# Nanobody variants against a Pseudomonas carrier domain-containing protein

The target was a carrier domain-containing protein from Pseudomonas.

Target sequence: MLEDTLKADITADYTAWIEEALENPVAQDENFLDVGGNSMIALELNKRLRKKYDIEVSIEKLFNKSIADAINHSLNQ

Starting nanobody, numbered sequentially along the chain: QVQLVETGGGLVQPGGSLRLSCTASGFTSRGGIRTWYRQAPGKQRELVAVISSNGEYTNYTDSVRGRFTISRDNTKNMVYLQMNSLKPEDTAVYYCNVIGSESWGQGTQVTVSS

Backbone model:
Amino acid sequence: MLEDTLKADITADYTAWIEEALENPVAQDENFLDVGGNSMIALELNKRLRKKYDIEVSIEKLFNKSIADAINHSLNQ
Amino acid sequence: QVQLVETGGGLVQPGGSLRLSCTASGFTSRGGIRTWYRQAPGKQRELVAVISSNGEYTNYTDSVRGRFTISRDNTKNMVYLQMNSLKPEDTAVYYCNVIGSESWGQGTQVTVSS
């Protein structure tokens, strides 16, 4: 349904932005640090998320959970 | 306390148009995706359309895509739903909200009938 589509759209953009920054493919079930992410990239991703979607991802969740779980957390308030 | 008030509903014939408005009462949150939902008798409330605060992201449920348009005017703190080519299955109470909120207004009734 549209709720699922909204989450999918956010997740697709977010993973594409990570892939752009790291120049490598990334899956949403991977952890951001494991794929080579760092705090500088995380802050830039949050600037993009705020601009396009009015959300941000907890950096703590991003570092400790899968990318998908971190995004899901941000959508549940 | 923020309350969102829906207006603009009414009775229209199939093929007609209506424009719904969402007015903030009190002070509003700055963040969050704004939404329109609808609830037909005997059905669950369904998300119909979403818009981000800067308007750059919009999306719709498949049954209304191409017929409904969500928009916003941030200078007036308004969110709108333009409904064209209305069908009897669009008959419902329409609610605006912010994604993730569990507080609901009274809604505005839309009835599409010949």
């Amino acid at each position: 349904m549209l709720e699922d589509t909204l989450k999918a759209d956010i997740t697709a953009d977010y993973t594409a932005w990570i892939e752009e920054a790291l120049e490598n493919p990334v899956a949403q079930d991977e952890n951001f640090l494991d794929v080579g992410g760092n705090s500088m990239i995380a802050l830039e991703l949050n600037k993009r998320l705020r601009k396009k979607y009015d959300i941000e991802v907890s950096i703590e969740k991003l570092f400790n959970k899968s990318i998908a779980d971190a995004i899901n957390h941000s959508l549940n308030q | 306390q923020v309350q969102l008030v829906e207006t603009g509903g009414g009775l229209v014939q199939p093929g007609g148009s209506l424009r719904l408005s969402c007015t903030a009462s009190g002070f509003t949150s700055r963040g969050g995706i704004r939404t329109w939902y609808r609830q037909a008798p005997g059905k669950q409330r369904e998300l119909v359309a979403v818009i981000s605060s800067n308007g750059e992201y919009t999306n719709y449920t498949d049954s209304v895509r191409g017929r409904f348009t969500i928009s916003r005017d941030n200078t007036k703190n308004m969110v709108y739903l333009q409904m064209n080519s209305l069908k009897p299955e669009d008959t419902a109470v329409y609610y605006c909200n912010v994604i993730g909120s569990e507080s609901w207004g009274q809604g505005t009734q839309v009835t599409v009938s010949s």

Nothing was measured in the laboratory: all structures and effects on binding are computed predictions.

## 1. CDR1 position 33

With methionine in place of the binder's Ile33, predicted affinity rose. Both side chains packed against the target's Leu6 and Tyr53, so no new partner accounted for the gain. Methionine is also hydrophobic, but longer and more flexible, and may have fitted this nonpolar patch more closely. The variant became the parent, the design on which further mutations were made.

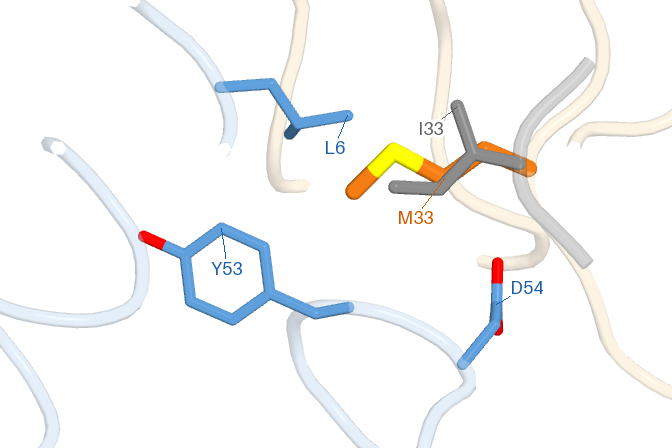
Methionine (orange) in place of the binder's Ile33 (gray), with the target's Leu6, Tyr53 and Asp54 in blue. Dashes in these pictures mark polar contacts in a single prediction; the description keeps to bonds found in a majority of the models.

## 2. CDR2 position 57

Asparagine in place of the binder's Tyr57 made predicted affinity fall steeply, and the variant was dropped. The tyrosine had lain against the target's Leu6, Asp9, Lys52 and Tyr53, bridging two helices, and had hydrogen-bonded to Asp9. The variant could not be docked reliably. Asparagine can form hydrogen bonds, but probably lacked the ring's reach and broad packing surface.

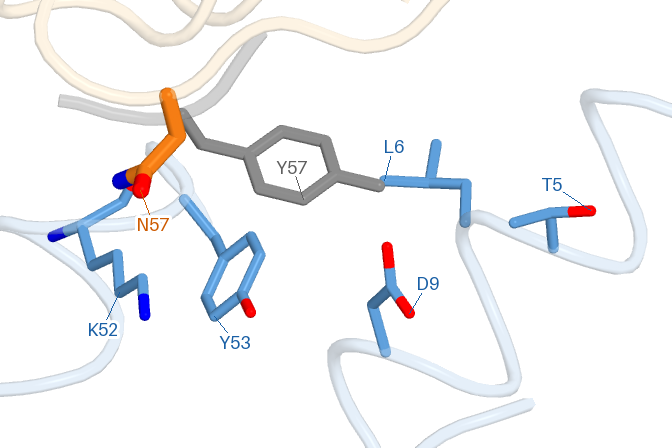
Asparagine in place of Tyr57, overlaid on the parent's pose beside the target's Leu6, Asp9, Lys52 and Tyr53.

## 3. Positions 32, 57 and 99

This variant combined proline in place of the binder's Gly32, isoleucine in place of Tyr57 and leucine in place of Ile99. Predicted affinity fell sharply, and the parent was retained. No dependable binding arrangement emerged. Gly32 in CDR1 had only grazed the target's Asp54, and Ile99 in CDR3 had only grazed its Leu6. The well-connected tyrosine was therefore the likeliest loss, although proline could also have distorted CDR1.

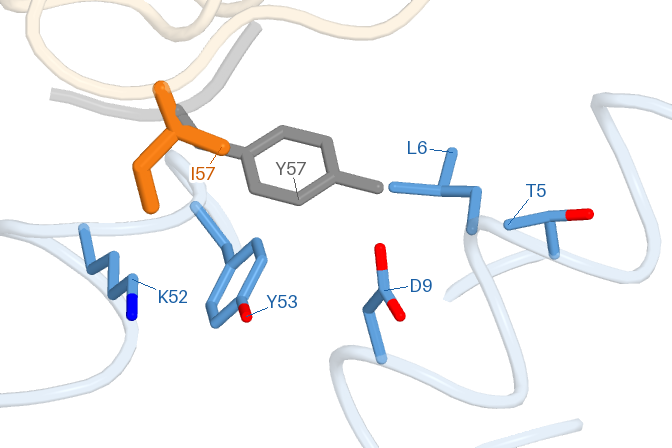
Isoleucine in place of Tyr57, superimposed on the parent's pose near the target's Leu6, Asp9, Lys52 and Tyr53.

## 4. CDR2 position 57

Arginine in place of the binder's Tyr57 brought a large fall in predicted affinity and was discarded. In principle, arginine could pair with the target's Asp9, but the model found no convincing complex. A flexible, charged chain was presumably a poor substitute for a flat ring against the target's Leu6 and Tyr53, especially with its positive Lys52 nearby.

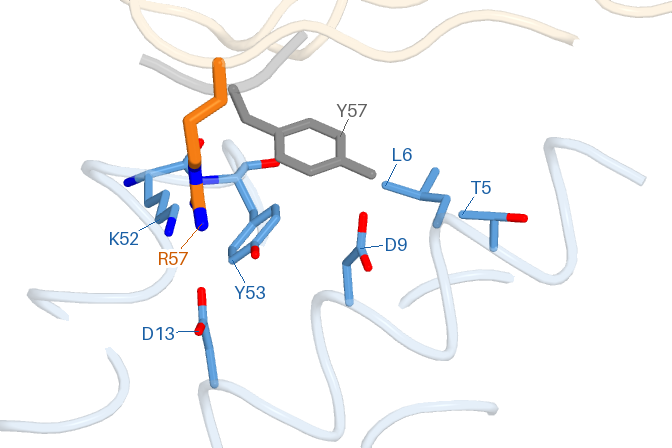
Arginine in place of Tyr57, laid onto the parent's pose with the target's Leu6, Asp9, Asp13, Lys52 and Tyr53.

## 5. CDR2 position 52

When glutamate was put in place of the binder's Ser52, predicted affinity fell a long way, so serine stayed. Its hydrogen bond had gone to the backbone of the target's Lys52, whereas the variant had no reliable pose. Glutamate is bulkier and normally cannot donate a hydrogen bond, which may have made it unsuitable so close to the target's main chain.

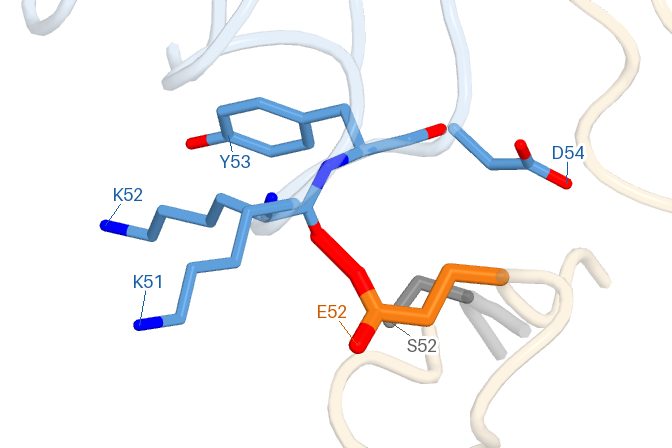
Glutamate in place of the binder's Ser52, beside the target's Lys51, Lys52, Tyr53 and Asp54.

## 6. CDR1 position 32

Serine in place of the binder's Gly32 left predicted affinity essentially unchanged and was not adopted. Like glycine, it only brushed the target's Asp54, a loop residue. The backbone of the binder's Met33 gained a hydrogen bond to that aspartate, without any evident benefit.

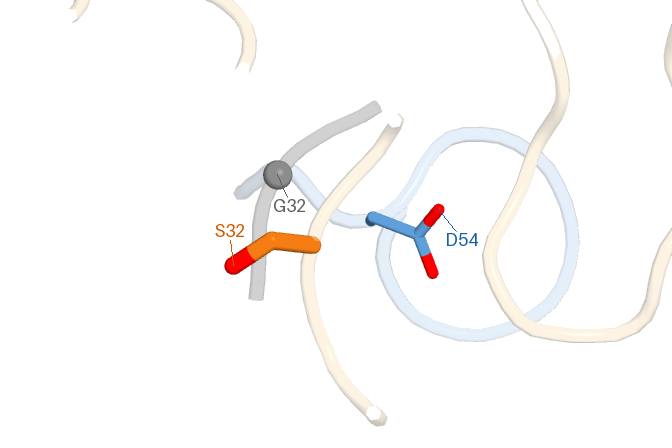
Serine in place of Gly32, next to the target's Asp54.

## 7. CDR1 position 32

With arginine in place of the binder's Gly32, predicted affinity held level, and the parent stood. Despite their opposite charges, the arginine and the target's Asp54 made only marginal contact and formed no salt bridge. The backbone hydrogen bond from the binder's Met33 to that aspartate appeared again.

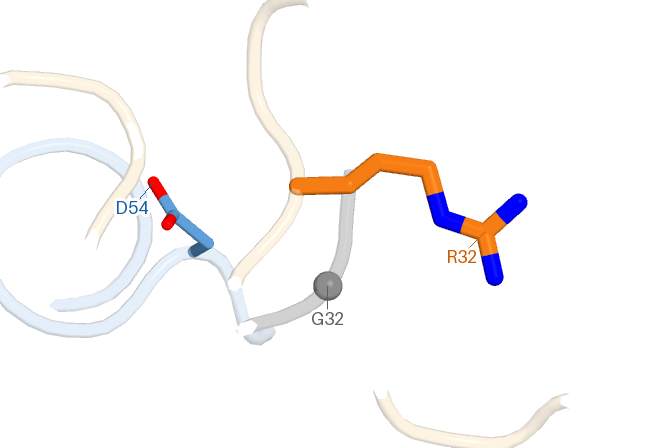
Arginine in place of Gly32, shown with the target's Asp54.

## 8. CDR2 position 57

Isoleucine in place of the binder's Tyr57, now on its own, caused predicted affinity to fall heavily and was rejected. The complex could not be modelled with confidence, so this mutation alone sufficed for a loss like that of variant 3. Hydrophobicity was apparently not enough: isoleucine offered neither a ring to span the target's two helices nor a hydroxyl for its Asp9.

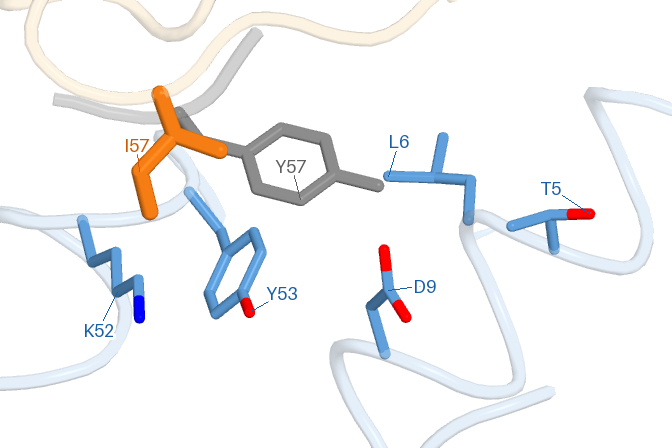
Isoleucine in place of Tyr57, set on the parent's pose among the target's Leu6, Asp9, Lys52 and Tyr53.

## 9. CDR1 position 32

Glutamate in place of the binder's Gly32 made little difference to predicted affinity, and glycine remained. Contact with the target's Asp54 was still faint, and the binder's Met33 again bonded to it through the backbone. Since neutral, positive and negative side chains behaved alike, position 32 probably lay at the exposed edge of the interface.

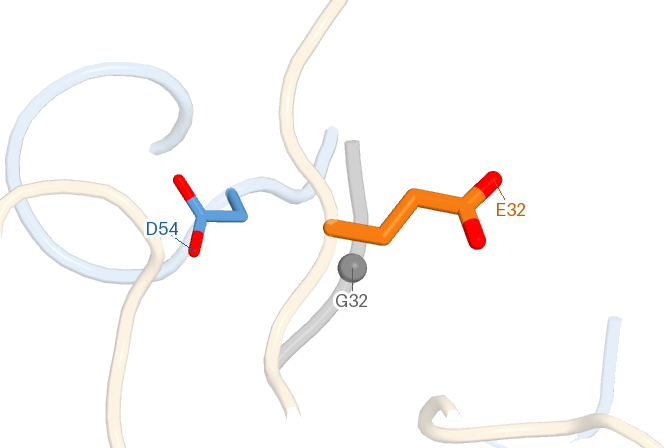
Glutamate in place of Gly32, near the target's Asp54.

## 10. CDR2 position 54

Threonine in place of the binder's Asn54 produced a rise in predicted affinity. It preserved the hydrogen bond to the backbone of the target's Lys51 and added packing against that residue. Nearby, the binder's Glu56 gained a salt bridge to the same lysine and packed against the target's Lys52. The compact, branched threonine may have seated CDR2 more snugly on this helix end. This variant became the parent.

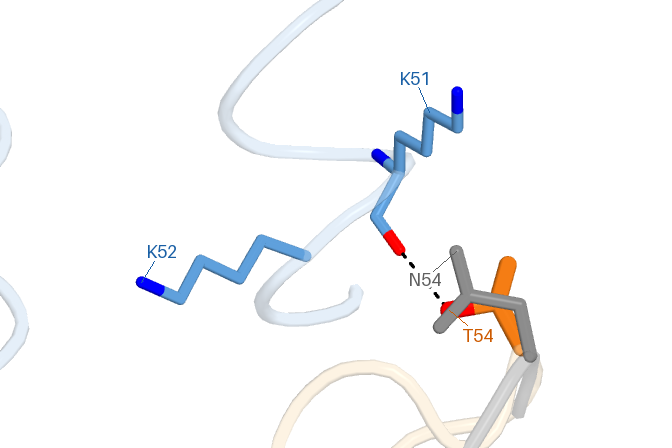
Threonine in place of the binder's Asn54, with the target's Lys51 and Lys52.

## 11. CDR1 position 33

With glutamine in place of the binder's Met33, predicted affinity fell markedly, and methionine was kept. Packing against the target's Leu6 and Tyr53 gave way to an uncertain pose. Glutamine is about as long as methionine, so the likely problem was its polar amide, which is costly to bury against nonpolar surfaces.

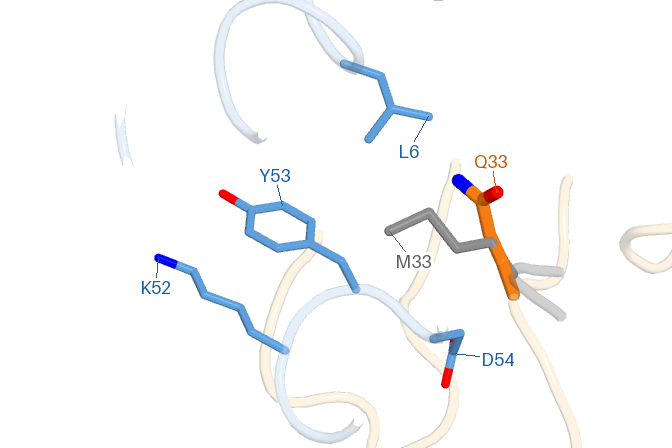
Glutamine in place of Met33, overlaid on the parent's pose by the target's Leu6, Lys52, Tyr53 and Asp54.

## 12. CDR2 position 56

Arginine in place of the binder's Glu56 led to a steep fall in predicted affinity and was not carried forward. Glutamate had formed a salt bridge with the target's Lys51 and packed against its Lys52. Arginine instead lay against Lys51, bringing two positive charges together, and the binder's Thr54 lost its packing on that lysine. Repulsion plausibly disturbed this part of the loop.

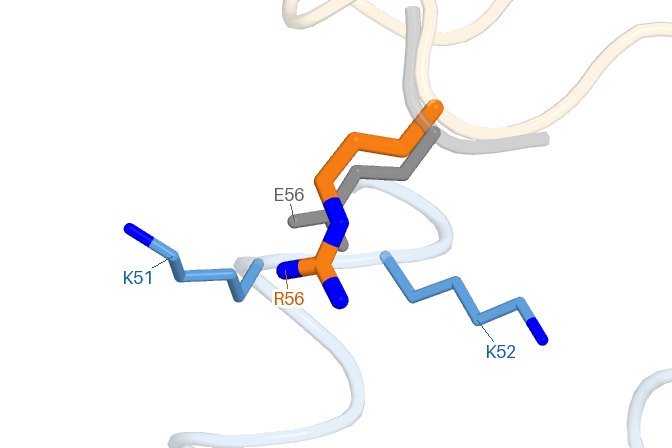
Arginine in place of Glu56, beside the target's Lys51 and Lys52.

## 13. CDR2 position 52

The next mutation was lysine in place of the binder's Ser52. Predicted affinity fell far below that of the parent, which was retained. The serine's hydrogen bond to the backbone of the target's Lys52 had no counterpart, as no credible complex was found. With long side chains of both charges faring badly, limited space seemed a better explanation than charge.

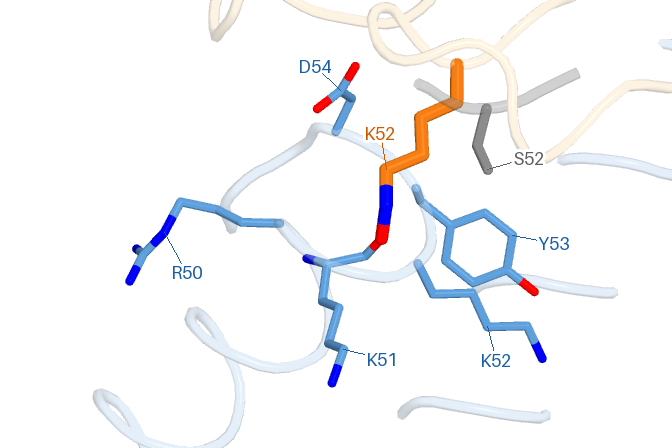
Lysine in place of the binder's Ser52, with the target's Arg50, Lys51, Lys52, Tyr53 and Asp54.

## 14. CDR2 position 50

Serine in place of the binder's Val50 caused a large fall in predicted affinity and was set aside. The variant had no well-defined pose, although valine had made only light contact with the target's Leu2. That contact did not explain so large a loss. Valine may instead have supported neighbouring binder side chains or helped keep water from the nonpolar patch.

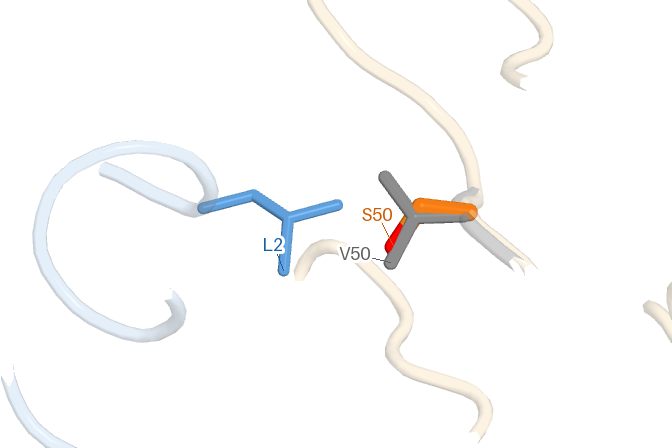
Serine in place of Val50, superimposed on the parent's pose near the target's Leu2.

## 15. Positions 31, 56 and 57

Three binder mutations came together: tyrosine in place of Gly31, tyrosine in place of Glu56 and histidine in place of Tyr57. Predicted affinity fell sharply, and none was kept. The variant could not be placed securely on the target. Gly31 in CDR1 had made no lasting contact, whereas Glu56 had engaged the target's Lys51 and Lys52, and Tyr57 had spanned both helices. Histidine's smaller ring may have been inadequate, but the three effects could not be separated.

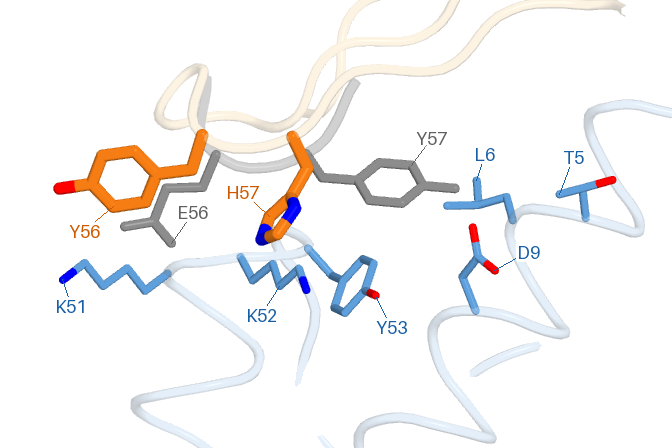
Histidine in place of Tyr57 and tyrosine in place of Glu56, laid onto the parent's pose with the target's Leu6, Asp9, Lys51, Lys52 and Tyr53.

## 16. CDR1 position 33

When valine was put in place of the binder's Met33, predicted affinity fell substantially, so the parent stood. The model gave no trustworthy pose. Although hydrophobic, valine was probably too short to reach the target's Leu6 and Tyr53 as methionine and isoleucine had. Taken with the glutamine result, this suggested a need for both length and nonpolar character.

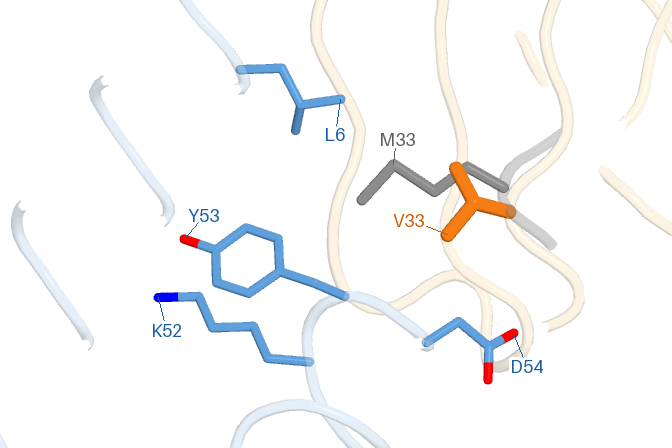
Valine in place of Met33, near the target's Leu6, Lys52, Tyr53 and Asp54.

## 17. Positions 32, 55 and 100

This variant carried serine in place of the binder's Gly32, glutamate in place of Gly55 and arginine in place of Gly100. Predicted affinity rose, and it became the parent. Position 32 still only skimmed the target's Asp54, and position 55 in CDR2 made no consistent contact before or after. In CDR3, where glycine had had no regular partner, Arg100 packed against the target's Gln77 and hydrogen-bonded to its backbone. That extra reach was a plausible source of the gain, but arginine was never tested alone, and replacing glycines can also stiffen loops.

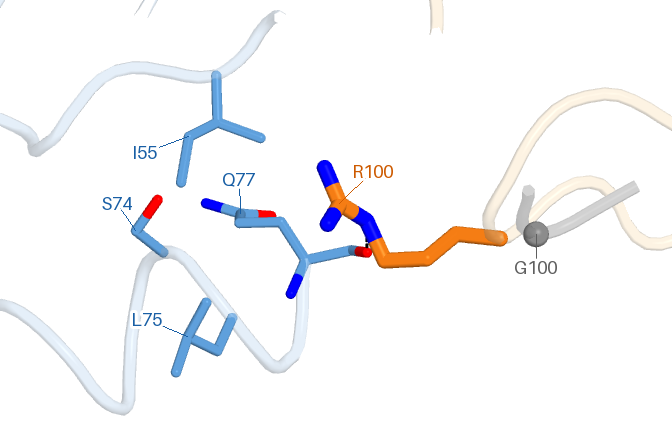
Arginine in place of Gly100, with the target's Ile55, Ser74, Leu75 and Gln77.

## 18. Positions 32, 56 and 100

With valine in place of the binder's Ser32, glutamine in place of Glu56 and lysine in place of Arg100, predicted affinity stayed about the same, and the parent was kept. Valine, like serine, scarcely met the target's Asp54, and lysine reproduced both of arginine's interactions with its Gln77. Glutamine retained the packing against the target's Lys51 and Lys52 but lost the salt bridge. That bridge therefore seemed dispensable, unless the other mutations had compensated.

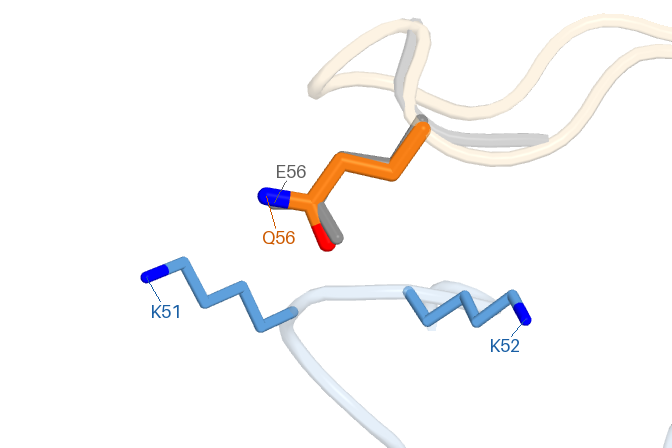
Glutamine in place of Glu56, beside the target's Lys51 and Lys52.

## The resulting design

Variant 17 was the best overall, with a confidently modelled interface and a predicted affinity far above that of the starting nanobody. It differed from the start at Ser32, Met33, Thr54, Glu55 and Arg100.

Final sequence: QVQLVETGGGLVQPGGSLRLSCTASGFTSRGSMRTWYRQAPGKQRELVAVISSTEEYTNYTDSVRGRFTISRDNTKNMVYLQMNSLKPEDTAVYYCNVIRSESWGQGTQVTVSS

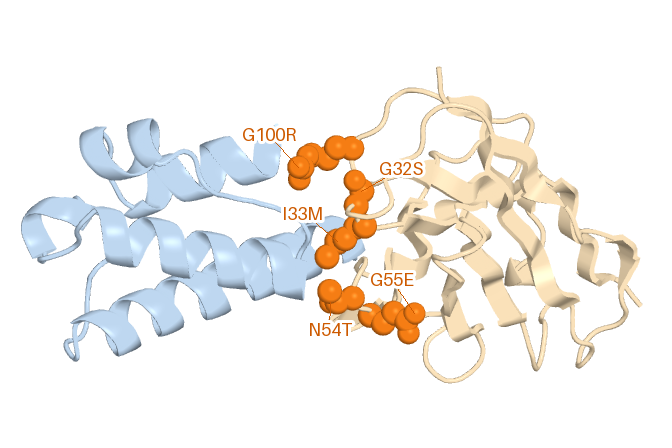
The final complex, with the target in pale blue, the binder in pale orange and the side chains that differ from the start as orange spheres.

## What the predictions favored for this target

The predictions favored covering the target's Leu6 and Tyr53 with two large binder side chains. At position 33, that meant a long hydrophobic residue, with methionine ahead of isoleucine. At position 57, it meant tyrosine, which combined broad packing with a hydrogen bond to the target's Asp9. The binder's Leu47 and Asn59, never varied, extended the interface along the same target helix, the first against Leu2 and Glu3 and the second against Leu2 and Asp9. Val50 was also worth preserving in the binder, despite its slight contact.

Along the target's Lys51 to Asp54, the models favored small hydroxyl-bearing residues in CDR2. The binder's Ser52 and Thr54 bonded to the target's backbone, and its unvaried Ser53 bonded to the target's Asp54. Binder position 56 suited glutamate, and apparently glutamine, against the two lysines. At position 100, arginine or lysine reached the target's Gln77, though the benefit was not isolated. Position 32 tolerated varied side chains and offered little by itself.

The changes to avoid, on these predictions, were replacing the binder's Tyr57, shortening position 33 or making it polar, putting a long charged residue at 52 or serine at 50, and placing a positive charge at 56 beside the target's Lys51.